User: Which surface of the small ribosomal subunit protein bS6, from Planctomycetota, does this minibinder cover?

Target: MAERLYECMFLLDSGRYAQDPQGTEKIVQEILERCEAELVVSTPWQEGKLAYEIDGHRKGLHYLTYFKMDASQVTAFARICKLNEVVIRQLLLDHDEKLFSLLTQQVQPPESEESQEEPVAVGAGAEKSSTDDASSTEGDK

Starting binder: NDEEKALDLALKAQTLLFRGLDVIKEIEDEEIAEELASKYFKKIIEVLAELADIDPELAKEMYYEAIKFVVKKRKERGQ

Here is the predicted structure of the unmutated complex.
């Protein structure tokens, strides 16, 4: 198990977030759980106009996360994000322990860093859609 | 298609720029701030190099936007 320390900036559908902020955040948490990632901190970052319209979106919500995950899960993480309709894009970076600690301290939730982040444990027992993995357009290389 | 891939890469570059600028804004240790800025900027350059193979004009535009934001940020920190 080669656990690494990751930063991921999600670009989320801002319309979905505005209608259901908690449900949208749960979708991010579900993605992380599927990859067996341990969430350290998450926060909405910025909402704003995109430089270009992407997949019909002119605006998006940047949602910042820091988590621990096995490096072998990186490809699966990217695929799960690509398949999720709420996630327009994602950007994953790894950090060493020193930078990760400093970055996570900078992005503390409004309450307390000691407050363990627990998802609102709403059983989001929706099965993921796994039907698009046969996409031949994925072979663009 | 190439147009869709180019817009995806441009979004990645913009996201990296915004995150990098925000990170260095709040870090007082100049050496650490430069280390993080360099990390984000290096990734931006990698993404823009890939974009340039598809849409070199857009890559150039994004590169200049990144430089403009970095220059603006340095002026705000203390010139």
């Amino acid at each position: 198990m080669a656990e690494r320390l990751y930063e991921c900036m999600f670009l989320l559908d801002s319309g979905r977030y505005a209608q259901d902020p908690q449900g949208t955040e749960k979708i991010v948490q579900e993605i992380l759980e599927r990859c067996e990632a341990e969430l350290v901190v998450s926060t909405p970052w910025q909402e704003g106009k995109l430089a270009y319209e992407i997949d019909g979106h002119r605006k998006g919500l940047h949602y910042l996360t820091y988590f621990k995950m096995d490096a072998s899960q990186v490809t699966a993480f990217a695929r799960i994000c690509k398949l999720n309709e709420v996630v327009i894009r994602q950007l994953l970076l790894d950090h060493d322990e020193k930078l990760f600690s400093l970055l996570t301290q900078q992005v503390q939730p409004p309450e307390s860093e000691e407050s363990q982040e627990e998802p609102v444990a709403v059983g989001a027992g929706a099965e993921k859609s796994s039907t698009d993995d046969a996409s031949s357009t994925e072979g663009d290389k | 298609n190439d147009e869709e891939k180019a817009l995806d890469l441009a979004l990645k570059a913009q996201t990296l720029l915004f995150r990098g600028l925000d990170v260095i804004k709040e870090i007082e240790d100049e050496e650490i701030a430069e280390e993080l800025a360099s990390k984000y900027f290096k990734k931006i350059i990698e993404v823009l190099a890939e974009l340039a193979d598809i849409d070199p004009e857009l890559a150039k535009e994004m590169y200049y936007e990144a430089i403009k934001f970095v220059v603006k940020k340095r002026k705000e920190r203390g010139q």

Reply: It covers the target's sheet around M9, W45, L91 and L93, a loop bearing Y52, and a helix bearing L99 and L103. All structures and outcomes here are model predictions, untested by experiment. Each step is compared with the template, the best design so far. Replacements are always in the binder, and the residues they touch belong to the target.

User: What do T15Y and D22F do?

Reply: In the binder's first helix, T15 rests on target M9 and L91, and D22 on W45. The pair is predicted to be neutral, so the template stays. The variant cannot be placed reliably, leaving the rings' contacts unknown.

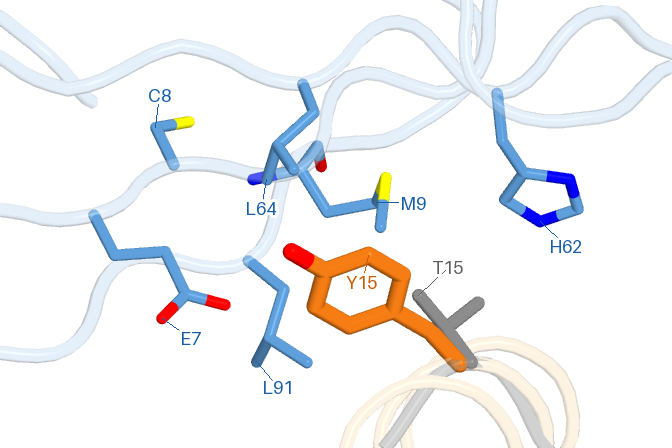
T15Y, overlaid on the earlier pose near target E7, M9, L64 and L91, with the old side chain gray, the new one orange and target residues blue. Dashes in these pictures mark polar contacts in a single prediction; the text goes by what most predictions agree on, which may be fewer bonds.

User: And K39F with M62E?

Reply: K39, in the second helix, hydrogen-bonds to target H95 and the D94 backbone; M62, in the third, grazes Y52. Predicted affinity rises sharply, and this becomes the template. The binder repositions, with F39 against L93, H95 and L99 and E62 making no lasting contact. A ring plausibly suits this largely nonpolar patch better than a charge, though the replacements are not separated.

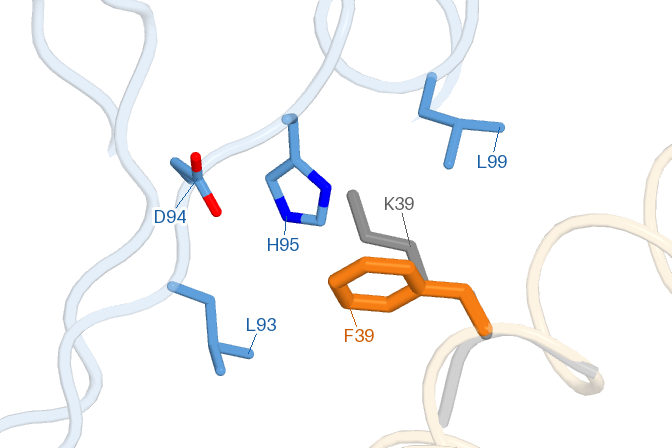
K39F beside target L93, D94, H95 and L99, with the old binder overlaid on the new pose.

User: What about D8L and T15R?

Reply: Binder D8 forms a salt bridge with target R89, while T15 lies on M9 and L91. The variant is expected to be a much weaker binder and is dropped. Its placement is uncertain, but losing the bridge or pushing a charge into a nonpolar patch could each be costly.

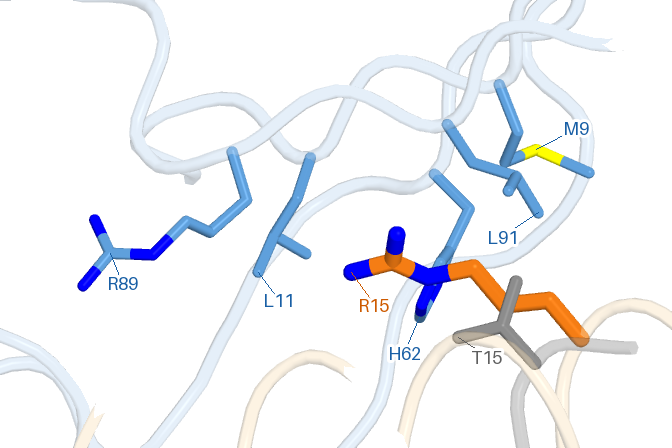
T15R near target M9, L11, R89 and L91.

User: How do L7Y and A66Y fare?

Reply: Binder L7 leans on target Y52, and A66 has no regular partner. Predicted affinity holds level, so neither is kept. Y7 still meets Y52, the new tyrosine at 66 finds no partner, and a change in seating lets binder D22 hydrogen-bond to Q106, without net benefit.

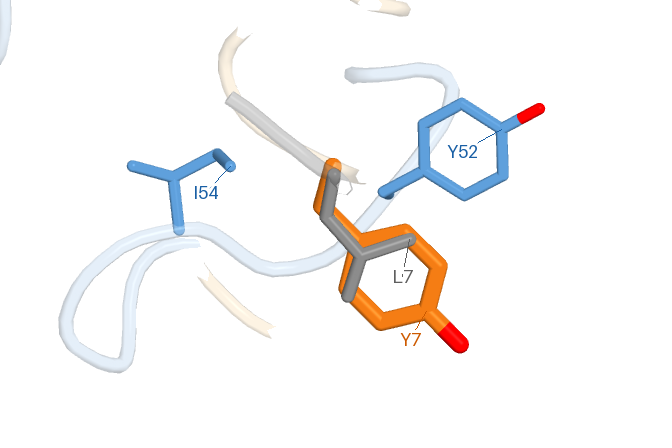
L7Y beside target Y52 and I54.

User: What happens with F39T and V70Q?

Reply: Binder F39 covers target L93, H95 and L99; V70 makes no persistent contact. This pair underperforms in silico and is discarded. The binder moves, T39 only brushes H95 and L99, and Q70 remains unengaged. Threonine is probably too small to cover the patch.

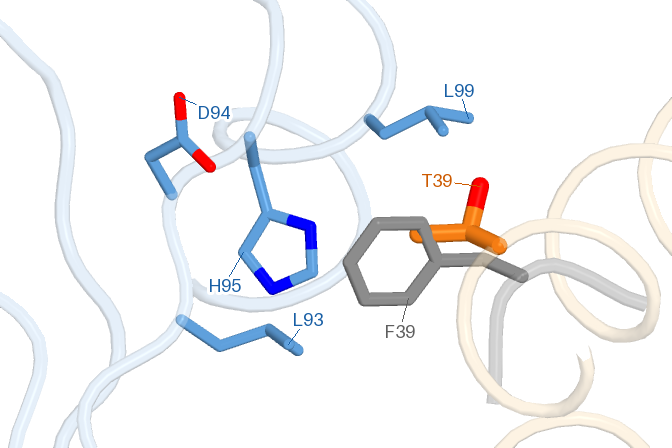
F39T near target L93, H95 and L99.

User: And A66N with F69L?

Reply: Both sit in the binder's third helix, without consistent target contacts. The result is predicted to be neutral, and the template stands. The binder settles differently, but neither new residue engages the target.

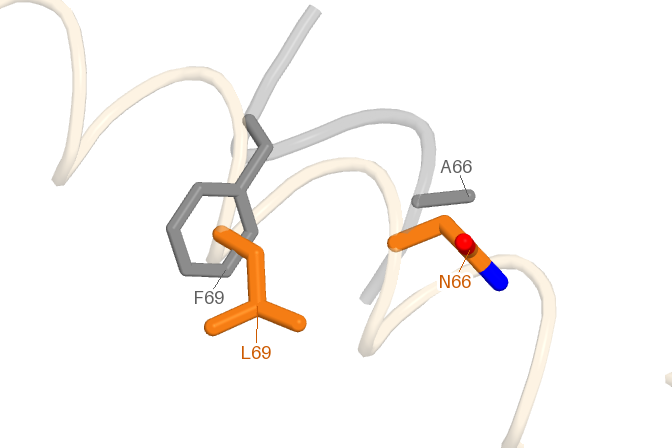
F69L and A66N, with the old binder overlaid on the new pose and no target residue close enough to draw.

User: What about E26R and Y40F?

Reply: Binder E26 skims target Q106, while Y40 touches L93 and hydrogen-bonds to E7. Predicted affinity falls steeply, so both are rejected. No dependable pose emerges. Phenylalanine lacks the hydroxyl that bonds to E7, a plausible cost, although the charge reversal at 26 may contribute.

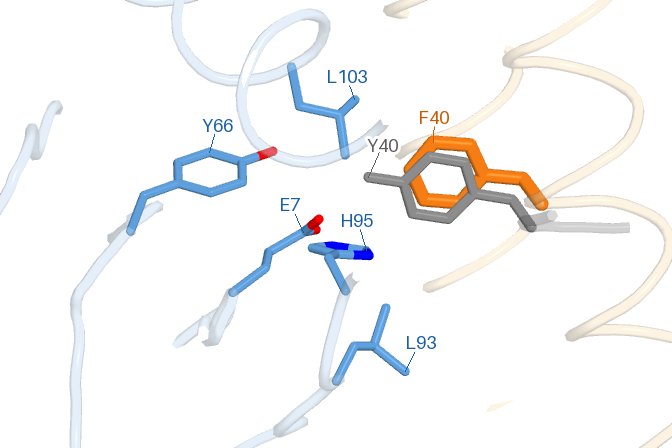
Y40F among target E7, Y66, L93 and L103.

User: What does K12F do alongside T15Y?

Reply: Binder K12 just reaches target L91, and T15 sits on M9 and L91. The pair outperforms in silico and becomes the template. In an adjusted pose, F12 covers M9, R89, Q90 and L91, while Y15 spans M9, W45, L64 and L91 and hydrogen-bonds to E7. Binder R19 loses its salt bridge to E7, while D22 and E26 engage Q106. The rings seem to fill the sheet's surface together; since T15Y gave no gain with D22F, its value may depend on context.

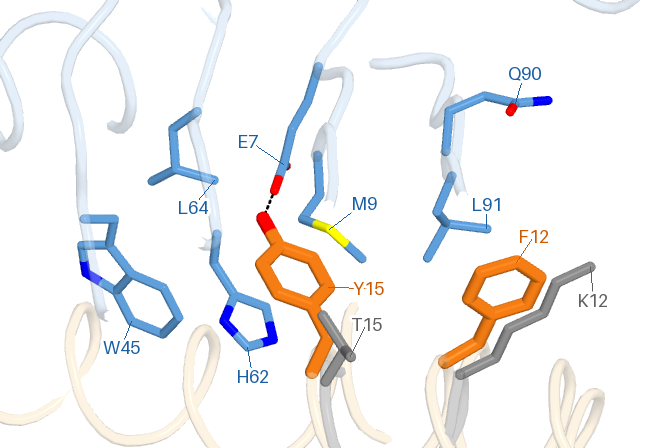
T15Y and K12F near target E7, M9, W45, L64, Q90 and L91.

User: How about D22N and E62L?

Reply: Binder D22 touches target W45 and hydrogen-bonds to Q106; E62 now hydrogen-bonds to Y52. The variant is expected to bind about as well and is not adopted. N22 keeps both partners, while L62 lets go of Y52, suggesting that neither acidic charge is essential.

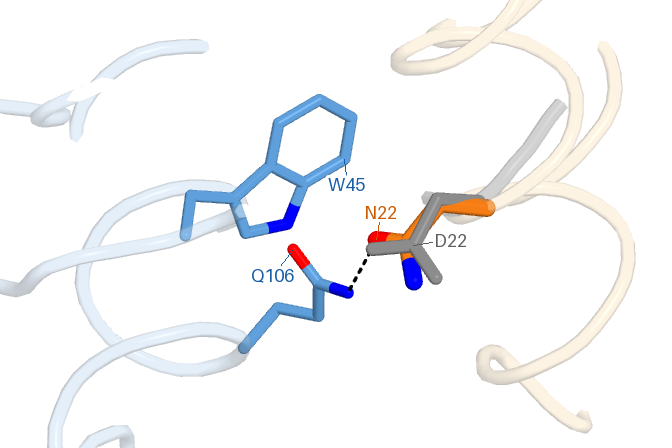
D22N beside target W45 and Q106.

User: What about L16F, V23R, E35R and Y40R together?

Reply: Binder L16 touches target L91 and L93, V23 meets L103, E35 pairs with K98, and Y40 bonds to E7 beside L103. The set is predicted to be strongly deleterious and is dropped. With no trustworthy pose, the cause is unresolved. Arginines could be unwelcome against L103 or facing the positive K98, and the tyrosine hydroxyl is gone again.

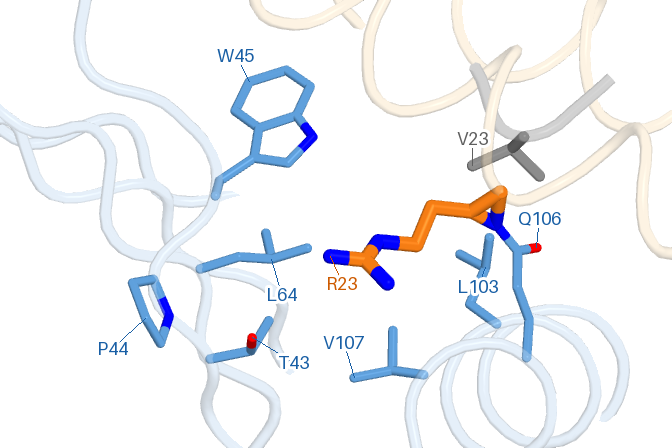
V23R near target W45, L103, Q106 and V107.

User: And L7M with E35I?

Reply: Binder L7 rests on target Y52. E35 touches L99 and bridges to K98, but also lies near the like-charged D96. Predicted affinity is essentially unchanged, so the template remains. M7 keeps Y52 and adds a backbone hydrogen bond to it, while I35 hardly reaches K98 or L99. Losing the bridge may be offset by relief from repulsion.

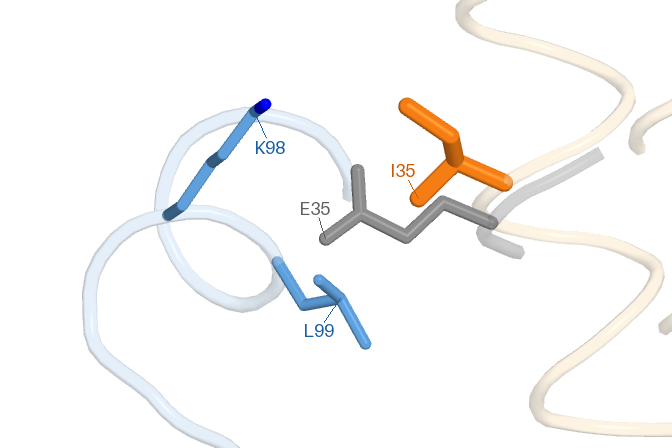
E35I beside target K98 and L99.

User: What follows from E26Y and L36N?

Reply: Binder E26 hydrogen-bonds to target Q106, and L36 nestles against L99 and L103. The variant is predicted to bind worse and is set aside. Y26 touches Q106 without the bond, N36 retains only L99, and binder R19 loses its bond to Q106. A short polar side chain probably suits these leucines poorly, though either replacement could be responsible.

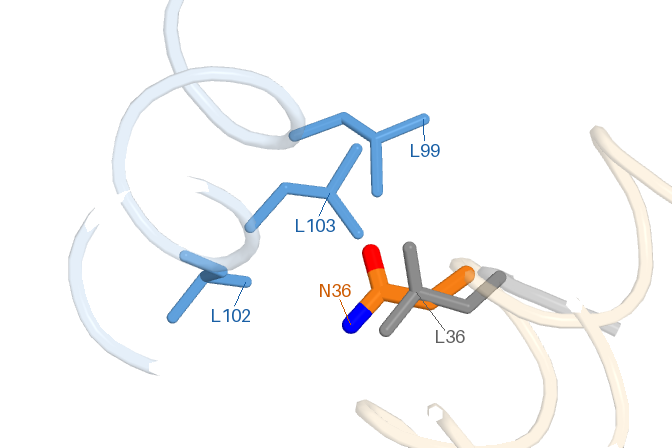
L36N near target L99, L102 and L103.

User: What about F12M and R19M?

Reply: Binder F12 covers the sheet around target L91; R19 lies along W45 and L64 and hydrogen-bonds to Y66 and Q106. Predicted affinity drops heavily, and neither is retained. The complex cannot be modelled with confidence, but methionine offers neither a flat ring nor arginine's hydrogen-bond donors.

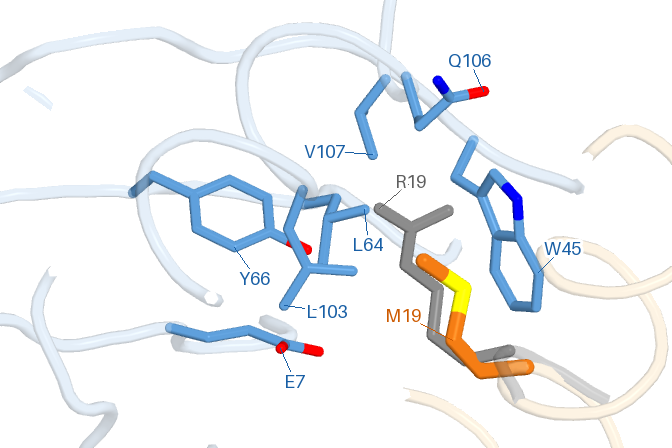
R19M among target W45, L64, Y66 and Q106.

User: And D8P with E35S?

Reply: Binder D8 and E35 form salt bridges with target R89 and K98, respectively. This combination underperforms in silico, leaving the template in place. P8 touches I54 and R89 without pairing charges, and S35 merely grazes L99. Since E35I was tolerated, suspicion falls more on position 8, where proline may also strain the helix.

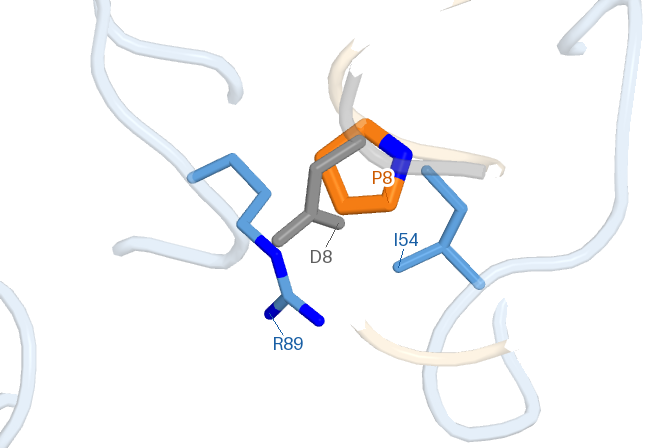
D8P beside target I54 and R89.

User: How do F39N and L58F fare?

Reply: Binder F39 sits against target L93, H95 and L99, and L58 against Y52. The variant is expected to be a weaker binder and is not kept. N39 hydrogen-bonds to H95 and touches L99 but loses L93. F58 stays on Y52, which gains a bond from binder Q14. As with threonine, polar chemistry at 39 seems a poor substitute for a ring.

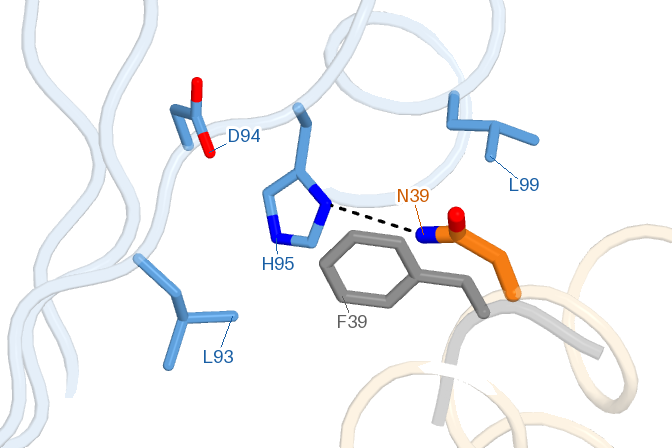
F39N near target L93, H95 and L99.

User: What about D22H and E26S?

Reply: Binder D22 and E26 both hydrogen-bond to target Q106, and D22 also touches W45. The pair is predicted to bind much worse and is rejected. H22 contacts W45 and P110, and S26 scarcely reaches Q106. Binder R19 also loses its Q106 bond, and both it and Y15 leave L64. Disruption of this wider network may explain the size of the loss.

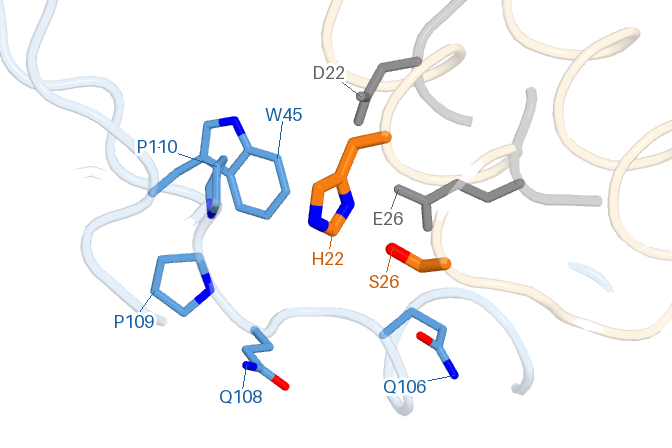
D22H and E26S near target W45, Q106 and P110.

User: What do L7R, L16N, D22E and V47F do?

Reply: Binder L7 touches target Y52, L16 meets L91 and L93, D22 contacts W45 and Q106, and V47 has no stable partner. The set is predicted to be beneficial and becomes the template. R7 keeps Y52 and hydrogen-bonds to the E53 backbone, E22 bonds to W45, and F47 reaches L91, while N16 largely withdraws. Longer side chains apparently find new partners, but no single replacement can be credited.

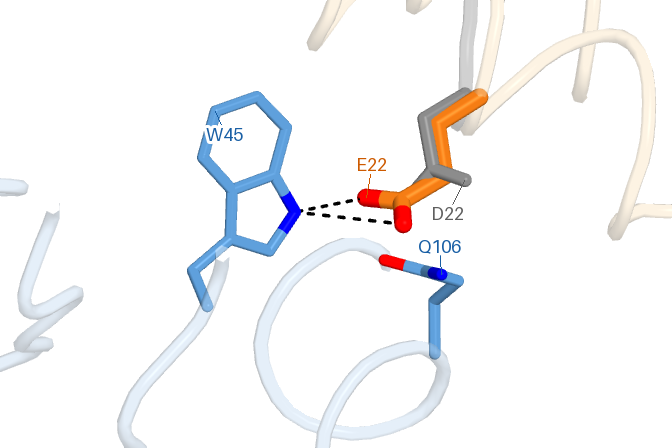
D22E beside target W45 and Q106.

User: And Q14F with R19I?

Reply: Binder Q14 brushes target A51 and Y52; R19 lies on W45 and L64, bonding to Y66 and Q106. The variant underperforms badly in silico and is discarded. Its pose is unreliable. Like methionine, isoleucine cannot supply arginine's hydrogen bonds, a likely cost, though neither replacement at 19 is seen alone.

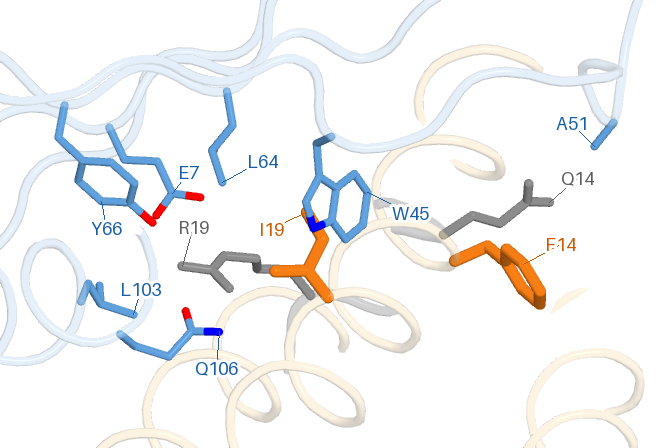
R19I and Q14F, overlaid on the earlier pose near target W45, A51, Y66 and Q106.

User: What about L36M and L58M?

Reply: Binder L36 contacts target L99 and L103, while L58 now only skims Y52. Predicted affinity rises, and both enter the template. M36 adds L102 and M58 settles against Y52, although binder E35 packs less against K98 and L99. Flexible methionines may fit these surfaces more closely while staying nonpolar.

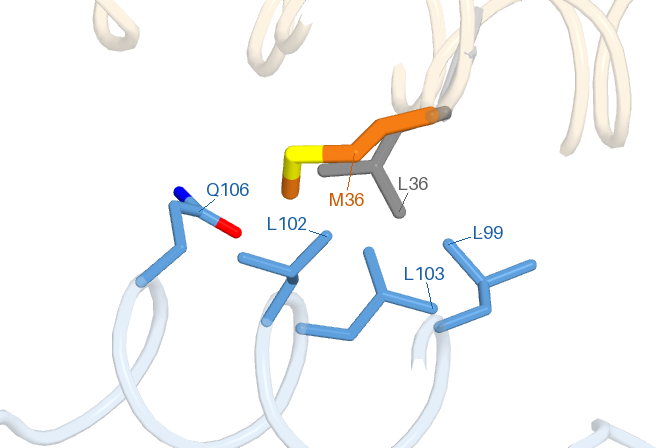
L36M among target L99, L102 and L103.

User: Which design is best overall?

Reply: This template, which is predicted to bind far better than the start. It carries L7R, K12F, T15Y, L16N, D22E, L36M, K39F, V47F, L58M and M62E.

Final binder: NDEEKARDLALFAQYNLFRGLEVIKEIEDEEIAEEMASFYFKKIIEFLAELADIDPEMAKEEYYEAIKFVVKKRKERGQ

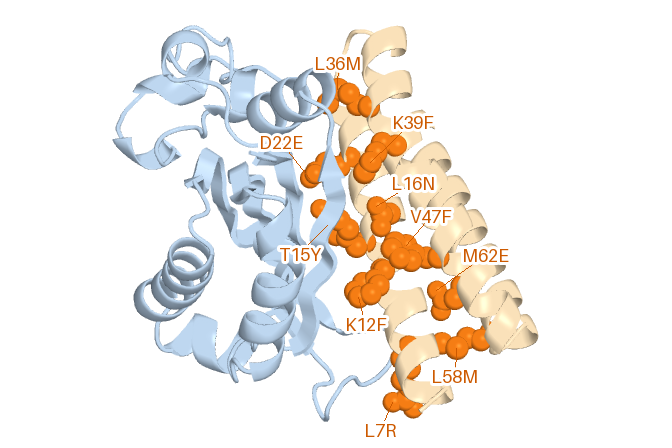
The final complex, with the target pale blue, the binder pale orange and side chains that differ from the start as orange spheres.

User: What does this target want from a binder?

Reply: The predictions favor broad nonpolar coverage secured by hydrogen bonds, bearing in mind that every replacement comes in a group. Binder rings at 12, 15 and 47 cover the sheet around target L91, phenylalanine at 39 spans L93, H95 and L99, and methionine at 36 fits the helical leucines. Binder R7, M58 and E62 engage target Y52.

They also favor keeping binder D8 against target R89, R19 bonded to Y66 and Q106, E26 bonded to Q106, and the hydroxyls of Y15 and Y40 directed at E7. Glutamate at 22 suits W45. Binder positions 66 and 69 appear to offer little.

The predictions argue against small polar residues at binder positions 36 or 39, nonpolar substitutes at 8 or 19, arginine at 15, 23 or 40, and giving up the hydrogen bonds around target Q106.